# Nanobody design against an IrrE N-terminal-like protein

The target is an IrrE N-terminal-like domain-containing protein from Microbacteriaceae.

Target sequence: MGSYEPEAHLDALGVQLVEYPLRASNGLYVDDVRTVLVRPRLKKIHRRSVLAHEAAHAEARHRDVGLLLPKLEHFADLTAARRLIDAELLDDLRKWRHDPAEWCVELAVTPHLLRVYLAAS

Starting nanobody, numbered sequentially: EVQLVESGGGLVQTGGSLRLSCTASGSISIFDAEGWYRQVPGTQYELVAGIYSDDETIYEDSVKGRFTISRDNAKNTLYLQMNSLKPEDTGMYYCAGLIERLRDISWGQGTQVTVSS

Predicted starting complex, target first:
Amino acid sequence: MGSYEPEAHLDALGVQLVEYPLRASNGLYVDDVRTVLVRPRLKKIHRRSVLAHEAAHAEARHRDVGLLLPKLEHFADLTAARRLIDAELLDDLRKWRHDPAEWCVELAVTPHLLRVYLAAS
Amino acid sequence: EVQLVESGGGLVQTGGSLRLSCTASGSISIFDAEGWYRQVPGTQYELVAGIYSDDETIYEDSVKGRFTISRDNAKNTLYLQMNSLKPEDTGMYYCAGLIERLRDISWGQGTQVTVSS
Repeated sequence: MGSYEPEAHLDALGVQLVEYPLRASNGLYVDDVRTVLVRPRLKKIHRRSVLAHEAAHAEARHRDVGLLLPKLEHFADLTAARRLIDAELLDDLRKWRHDPAEWCVELAVTPHLLRVYLAAS
Repeated sequence: EVQLVESGGGLVQTGGSLRLSCTASGSISIFDAEGWYRQVPGTQYELVAGIYSDDETIYEDSVKGRFTISRDNAKNTLYLQMNSLKPEDTGMYYCAGLIERLRDISWGQGTQVTVSS
């Protein structure tokens, strides 16, 4: 069993992944065309976290329906965090490392998704 | 629901030039960003060049210095000037525009560019 790979997941869902010059966000899922757009030149950890978030939207077939968007974003964040974060590694890091910035590097996730994970635990 | 139509593709020799046009059925000033993409069949779409609403541009490394994206808002047209063409530039070229808040992306139908050696 390997770790979660967002690009492989998108491919398995039949979802197109395209780099697009986004400004308002780092990623975007458009259900009508089954496409994830991602901002070019994102650093590796950031790109991984963005793609996991968008894969959650794609898997759930989320559409932008106006006022429901904040709930859908939280769902996508939490789903992404649970897939990306190795709970056993996090437990070890909490025991032996005291700097949360080191945790993000070792877990290969953004600080935002780590915070989402911890708040839900 | 802006429709985009590409033109200007064709067959050209290595070292040649082409100018692609993408004409919109409505105002292109509504887009937050526009871009030119290319695809060789069986591969993913590759962003070739992008232009933001404030005219800032971005280019794929392999085309930088050879290709120029521009637009004419009065004509609702996006352009890609392609100079010093190489066989690896061969592909189907698409334009796209996005209204990011609405998650509304418009794609053209594509124009073929073929660069012979």

All structures and binding outcomes here are computed predictions, untested by experiment.

## CDR1 and CDR2 around target P21

Trial 1 makes A33S+D104L in the binder, and computed binding goes up. In CDR1, A33 packs against target P21 and makes a backbone hydrogen bond to target Y20. Serine keeps both and adds a hydrogen bond to the P21 backbone, although binder G97 loses its bond to Y20. CDR3 position 104 has no lasting contact before or after. The small hydroxyl is a plausible source of the gain, but neither substitution is tested alone. This design becomes the parent sequence, the best so far and the basis for further trials.

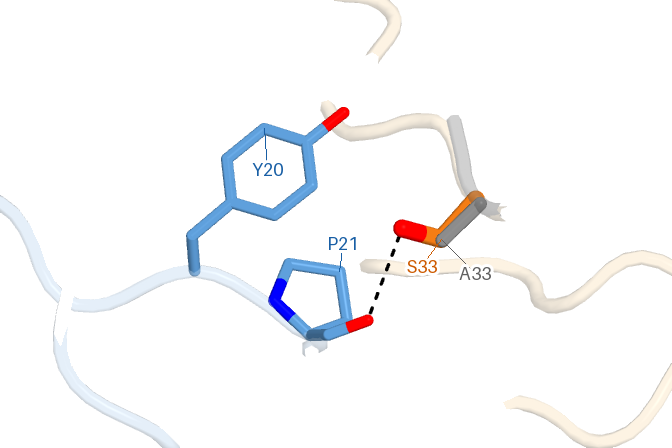
A33S beside target Y20 and P21, with the old side chain gray, the new one orange and target residues blue. In every panel, a dashed line is a polar contact in that particular model; the text counts only contacts that most of the models share.

Trial 2, Y52F+D54Y in CDR2, gives a far poorer predicted binder and is discarded. In the parent sequence, Y52 lies against target P21 and R23, while D54 forms a salt bridge with R23. The pair removes a hydroxyl and a negative charge near that arginine, but the model cannot place the variant reliably, so the cause is uncertain.

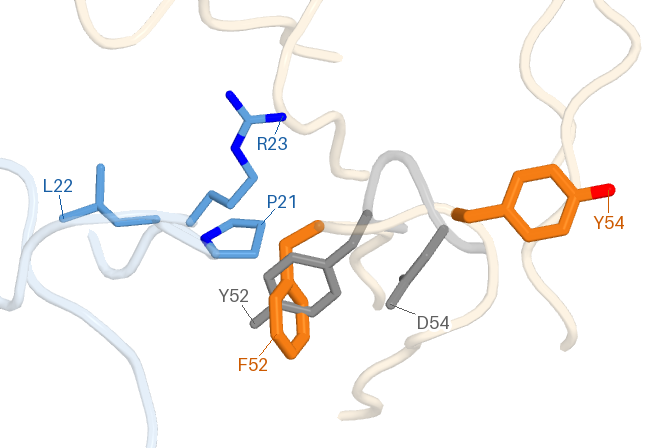
Y52F+D54Y with target P21, L22 and R23.

Trial 3, Y52W+R103E, is less likely to bind, by the model. Tryptophan keeps the tyrosine's packing and hydrogen-bonds to the target P21 backbone. In CDR3, E103 still touches target L28, adding contact with V65 and a hydrogen bond to the G66 backbone. These added contacts do not explain the decline, and the pair is dropped.

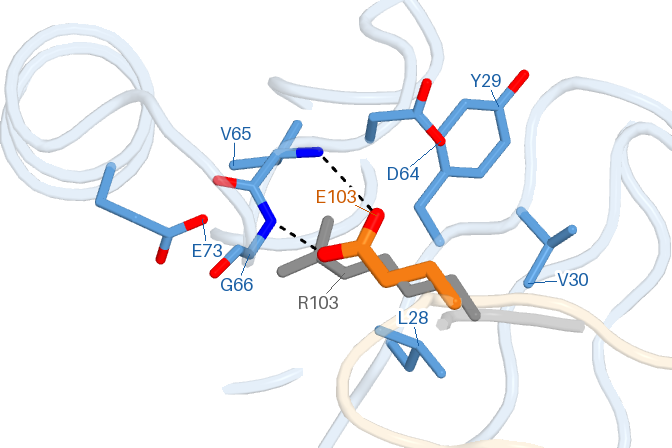
R103E among target L28, D64, V65, G66 and E73.

## Side-chain packing in CDR2 and CDR3

With I58M+I105L in trial 4, computed binding goes up. In CDR2, position 58 shifts from target P40 and R41 to P21 and P40, where a flexible, nonpolar methionine may fit well against both proline rings. In CDR3, L105 keeps target Y20 but loses L37, while binder R103 gains target V65. The credit cannot be divided, and both substitutions enter the parent sequence.

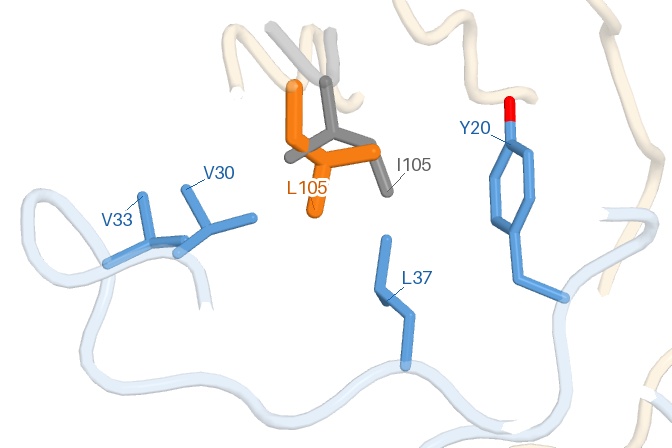
I105L near target Y20, V30, V33 and L37.

Trial 5, D32Q+E100Y, scores far below the parent sequence in the prediction and is set aside. CDR1 position 32 makes no stable contact in either form. In CDR3, E100 hydrogen-bonds to the backbone of target R23, A24 and S25, and to the S25 side chain. Tyrosine only packs against A24 and L28. A carboxylate is well suited to accepting bonds from a loop's backbone amides, so its loss is the likely cost.

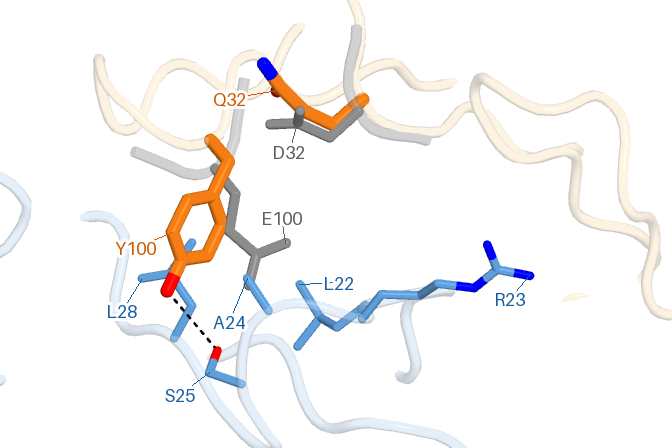
E100Y+D32Q with target L22, R23, A24, S25 and L28.

In trial 6, S33Y+R103I sends computed binding sharply down. Y33 adds packing on target Y20 but gives up the serine's bond to the P21 backbone. I103 touches target L28, V30, D64 and G66, but cannot make the salt bridge that R103 now has with target E73. Binder M58 also leaves target P40, and binder Y59 and D61 lose their bonds to R41, suggesting a wider shift in fit. Neither substitution is kept.

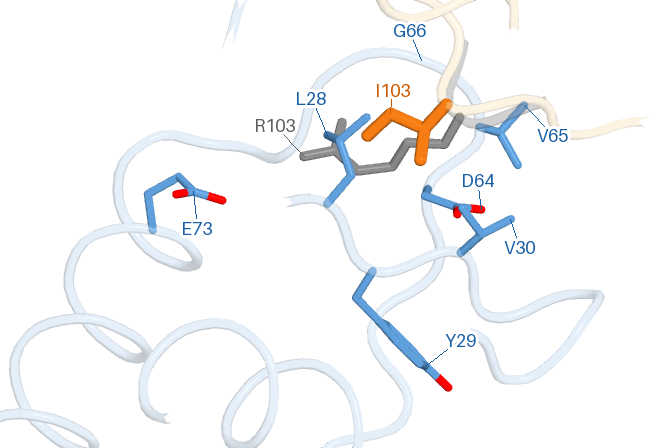
R103I among target L28, V30, D64, V65, G66 and E73.

Trial 7, M58F+G97E, yields a poorer predicted binder, so the parent sequence stands. F58 touches target P40 and R41 but loses the methionine's contact with P21. CDR3 position 97 only grazes target Y20 either way. The rigid ring may fit less well, or glutamate may restrict a backbone that needs glycine.

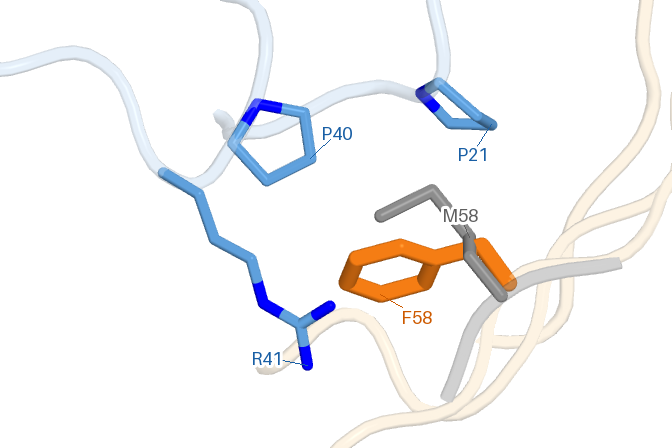
M58F beside target P21, P40 and R41.

## The backbone contacts at target Y20 and the adjoining loop

Trial 8, E34D+L98I, is more likely to bind, by the model. CDR1 position 34 stays at the fringe of target Y20 and P21. In CDR3, I98 retains the leucine's backbone bond to Y20 and its packing on target Y20, L28 and L37. The changes appear nearby: binder A96 and G97 gain backbone bonds to Y20 and E100 reaches target L28, while L105 leaves Y20. Isoleucine favors an extended backbone and may help align this stretch, though D34 could also contribute. Both are carried forward.

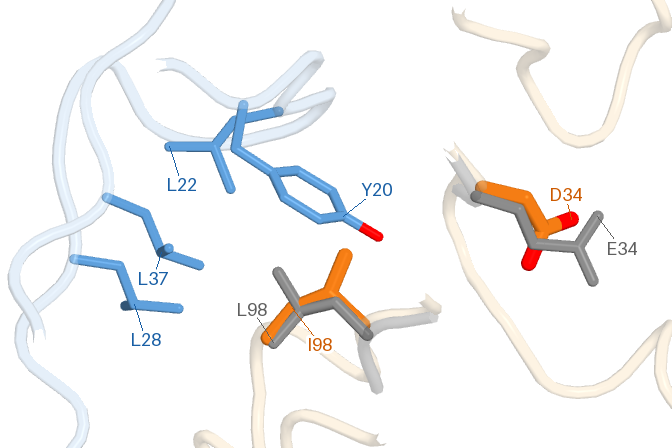
L98I+E34D with target Y20, L22, L28 and L37.

Trial 9 introduces S33N+G97L, and computed binding falls steeply. N33 keeps the serine's hydrogen bonds but no longer packs on target P21. L97 loses the glycine's backbone bond to target Y20, and binder E100 lets go of target S25 and L28. Larger side chains may be displacing CDR3, which a new salt bridge from binder R103 to target D64 does not offset. The pair is dropped.

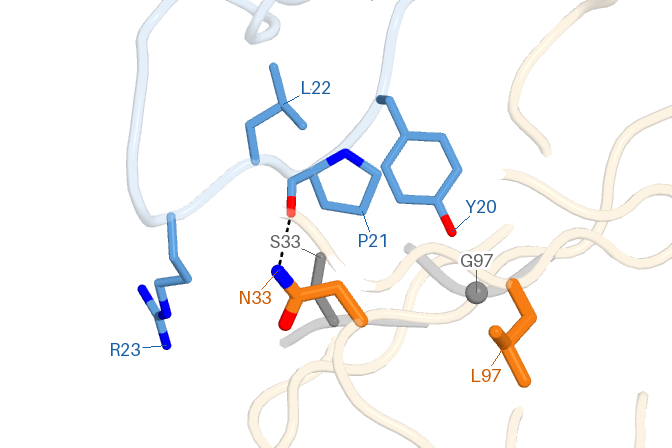
S33N+G97L beside target Y20, P21, L22 and R23.

Trial 10, Y52M+E100F, is far less likely to bind, by the model, and is also left behind. No dependable binding geometry emerges. Methionine replaces the ring on target P21 and R23, and phenylalanine cannot supply the glutamate's hydrogen bonds to target R23 through S25. The result is consistent with that of the E100Y pair.

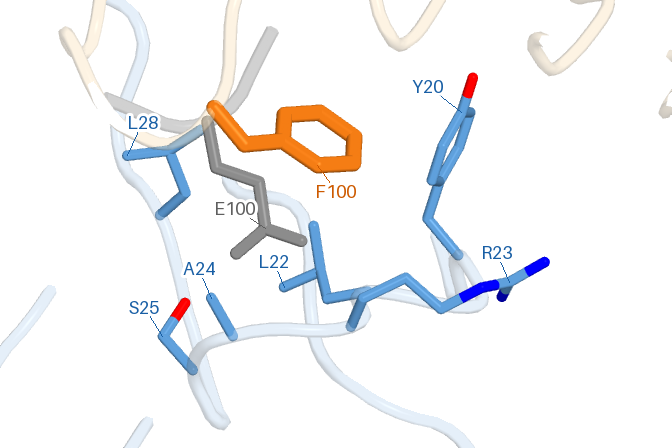
E100F beside target L22, R23, A24, S25 and L28.

Trial 11, S33T+I98Y, produces a much poorer predicted binder, leaving the parent sequence unchanged. Both positions hold target Y20 through their backbones, and both substitutions add bulk. Crowding is plausible, but the modelled complex is too uncertain to show it.

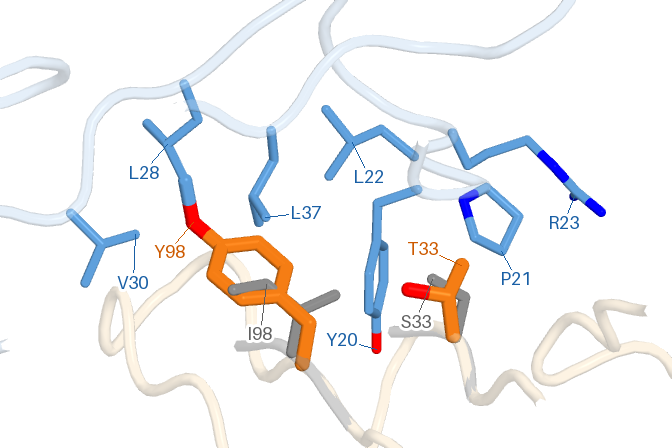
I98Y+S33T with target Y20, P21, L28 and L37.

For S33A+D34M in trial 12, computed binding goes down by a wide margin. Alanine loses the serine's hydrogen bond and packing at target P21, touching Y20 instead, and M34 merely brushes Y20. Binder G97 and Y59 lose backbone bonds to target Y20 and R41, respectively. This supports a role for the serine hydroxyl, though M34 may share the blame. Neither is retained.

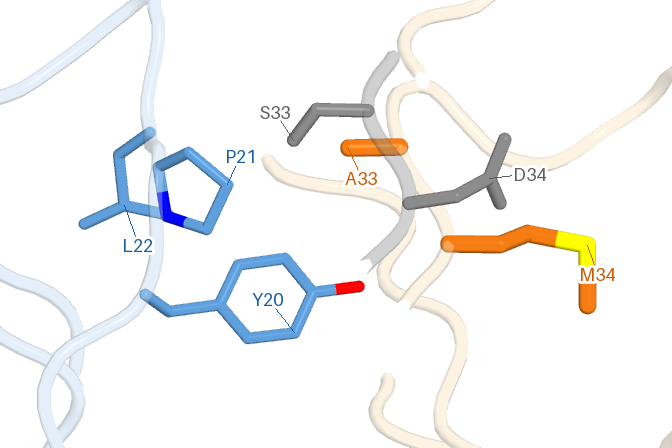
S33A+D34M near target Y20, P21 and L22.

Trial 13, A96G+R101H in CDR3, scores far below the parent sequence in the prediction and is discarded. G96 keeps the backbone bond to target Y20, and position 101 hardly reaches target V65 in either form. Binder E100 and L105 lose packing on target L28 and L37, respectively. Glycine may loosen the loop, but the direct contacts do not account for so large a drop.

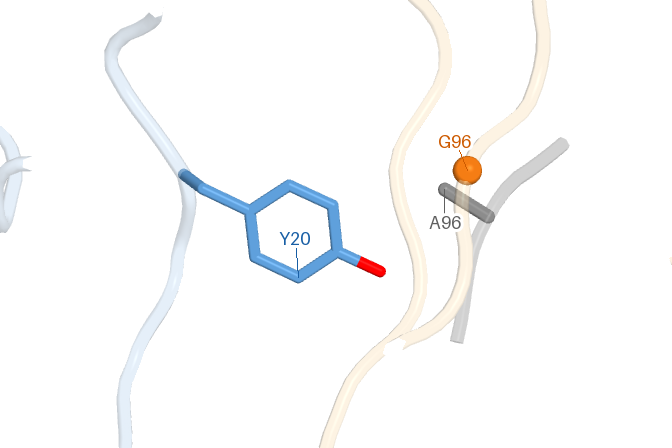
A96G beside target Y20.

## Side chains flanking target Y20 and P21

Trial 14, Y52M+I98M, is a poorer predicted binder and is not adopted. M52 keeps target P21 and R23 and adds L22. M98 keeps target Y20 and L37 but loses L28. Binder A96 and G97 also lose their backbone bonds to Y20, and E100 loses its bond to the target S25 side chain. This fits the idea that isoleucine helps organize CDR3. Because this Y52M pair suffers less than the earlier one, E100F probably contributed there, although the parent sequence's own contacts offer no direct test.

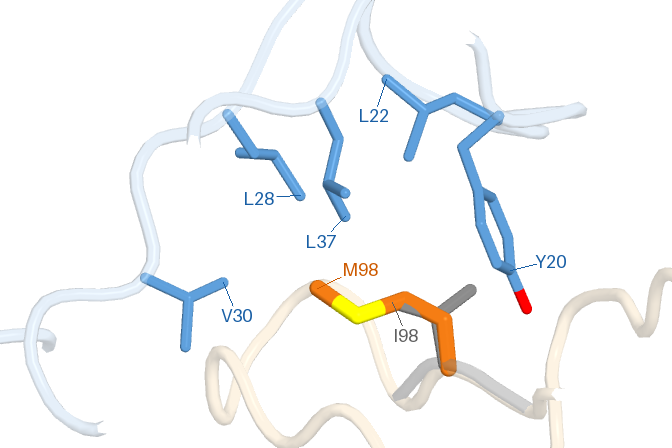
I98M among target Y20, L22, L28, V30 and L37.

With Y52F+A96E in trial 15, computed binding drops heavily, and the parent sequence is retained. The pair removes the hydroxyl from the ring on target P21 and R23 and puts a larger, charged residue at a backbone contact with target Y20. The model finds no convincing complex. Both Y52F variants fare this way, but each carries another substitution, so the hydroxyl's role remains unproven.

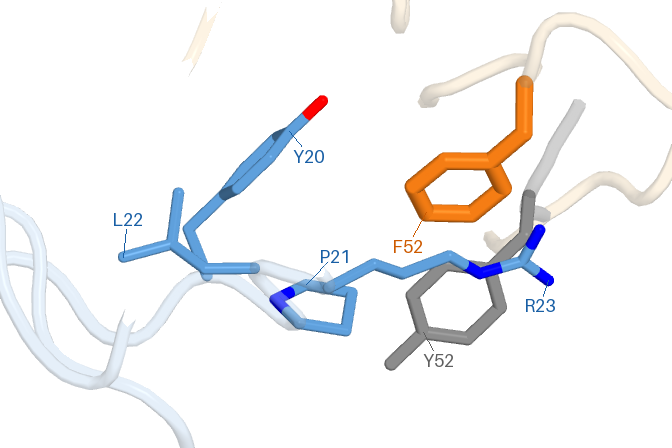
Y52F beside target Y20, P21, L22 and R23.

Trial 16, D34G+L105P, is much less likely to bind, by the model, and is dropped. Position 34 remains peripheral, while P105 keeps the leucine's contact with target V30 but loses L37. Binder I98 also leaves L37, and binder A96 and Y59 lose backbone bonds to target Y20 and R41, respectively. Either proline's constraint or glycine's freedom could be disturbing the loops.

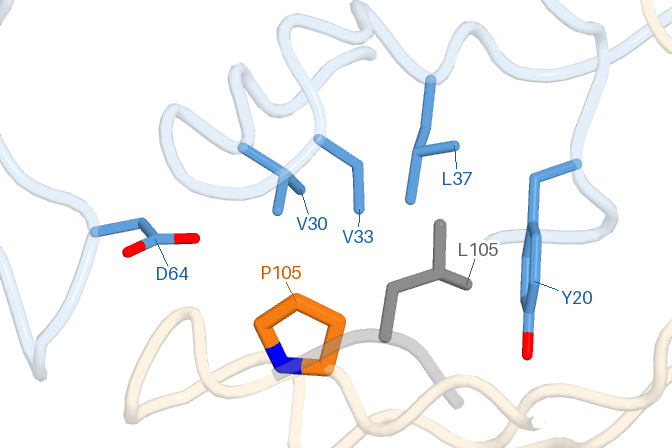
L105P near target Y20, V30, V33 and L37.

## The whole interface

The best design is the one from trial 8, carrying A33S+E34D+I58M+L98I+D104L+I105L. It is a far better predicted binder than the start, with a confidently modelled interface.

Final sequence: EVQLVESGGGLVQTGGSLRLSCTASGSISIFDSDGWYRQVPGTQYELVAGIYSDDETMYEDSVKGRFTISRDNAKNTLYLQMNSLKPEDTGMYYCAGIIERLRLLSWGQGTQVTVSS

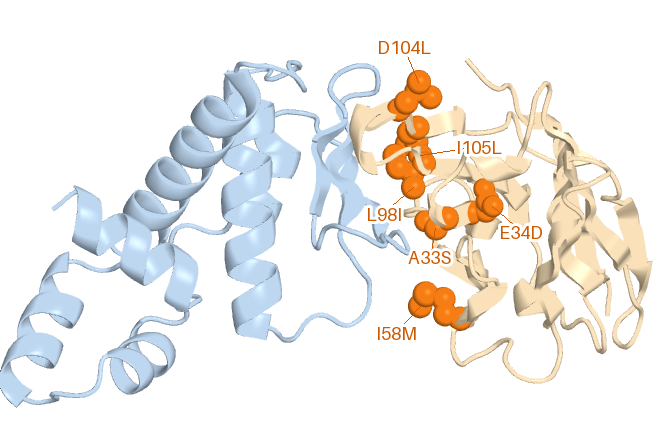
The final complex, with the target pale blue, the binder pale orange and side chains that differ from the start as orange spheres.

The predictions favor a binder that holds target Y20 through backbone hydrogen bonds from positions 33 and 96 to 98. Small residues suit this center: serine at 33, which also bonds to the target P21 backbone, alanine at 96 and glycine at 97. Branched aliphatic residues, I98 and L105, together cover target Y20, L28, V30 and L37. Binder Y52 and M58 pack on target P21, while framework Y37, Y45 and W107 cover the target strand around Q16 and V18.

Around this core, the modelled interface favors matched polar groups. Binder E100 caps the target loop from R23 to S25, binder D54 and E56 pair with target R23, binder D61 with target R41, and binder R103 with target E73.

The predictions disfavor aromatic rings at 100, added bulk at 33 and 96 to 98, replacing Y52 or R103, and new glycines or prolines at the loop positions tried. Since every trial pairs its substitutions, these preferences are inferences about individual positions.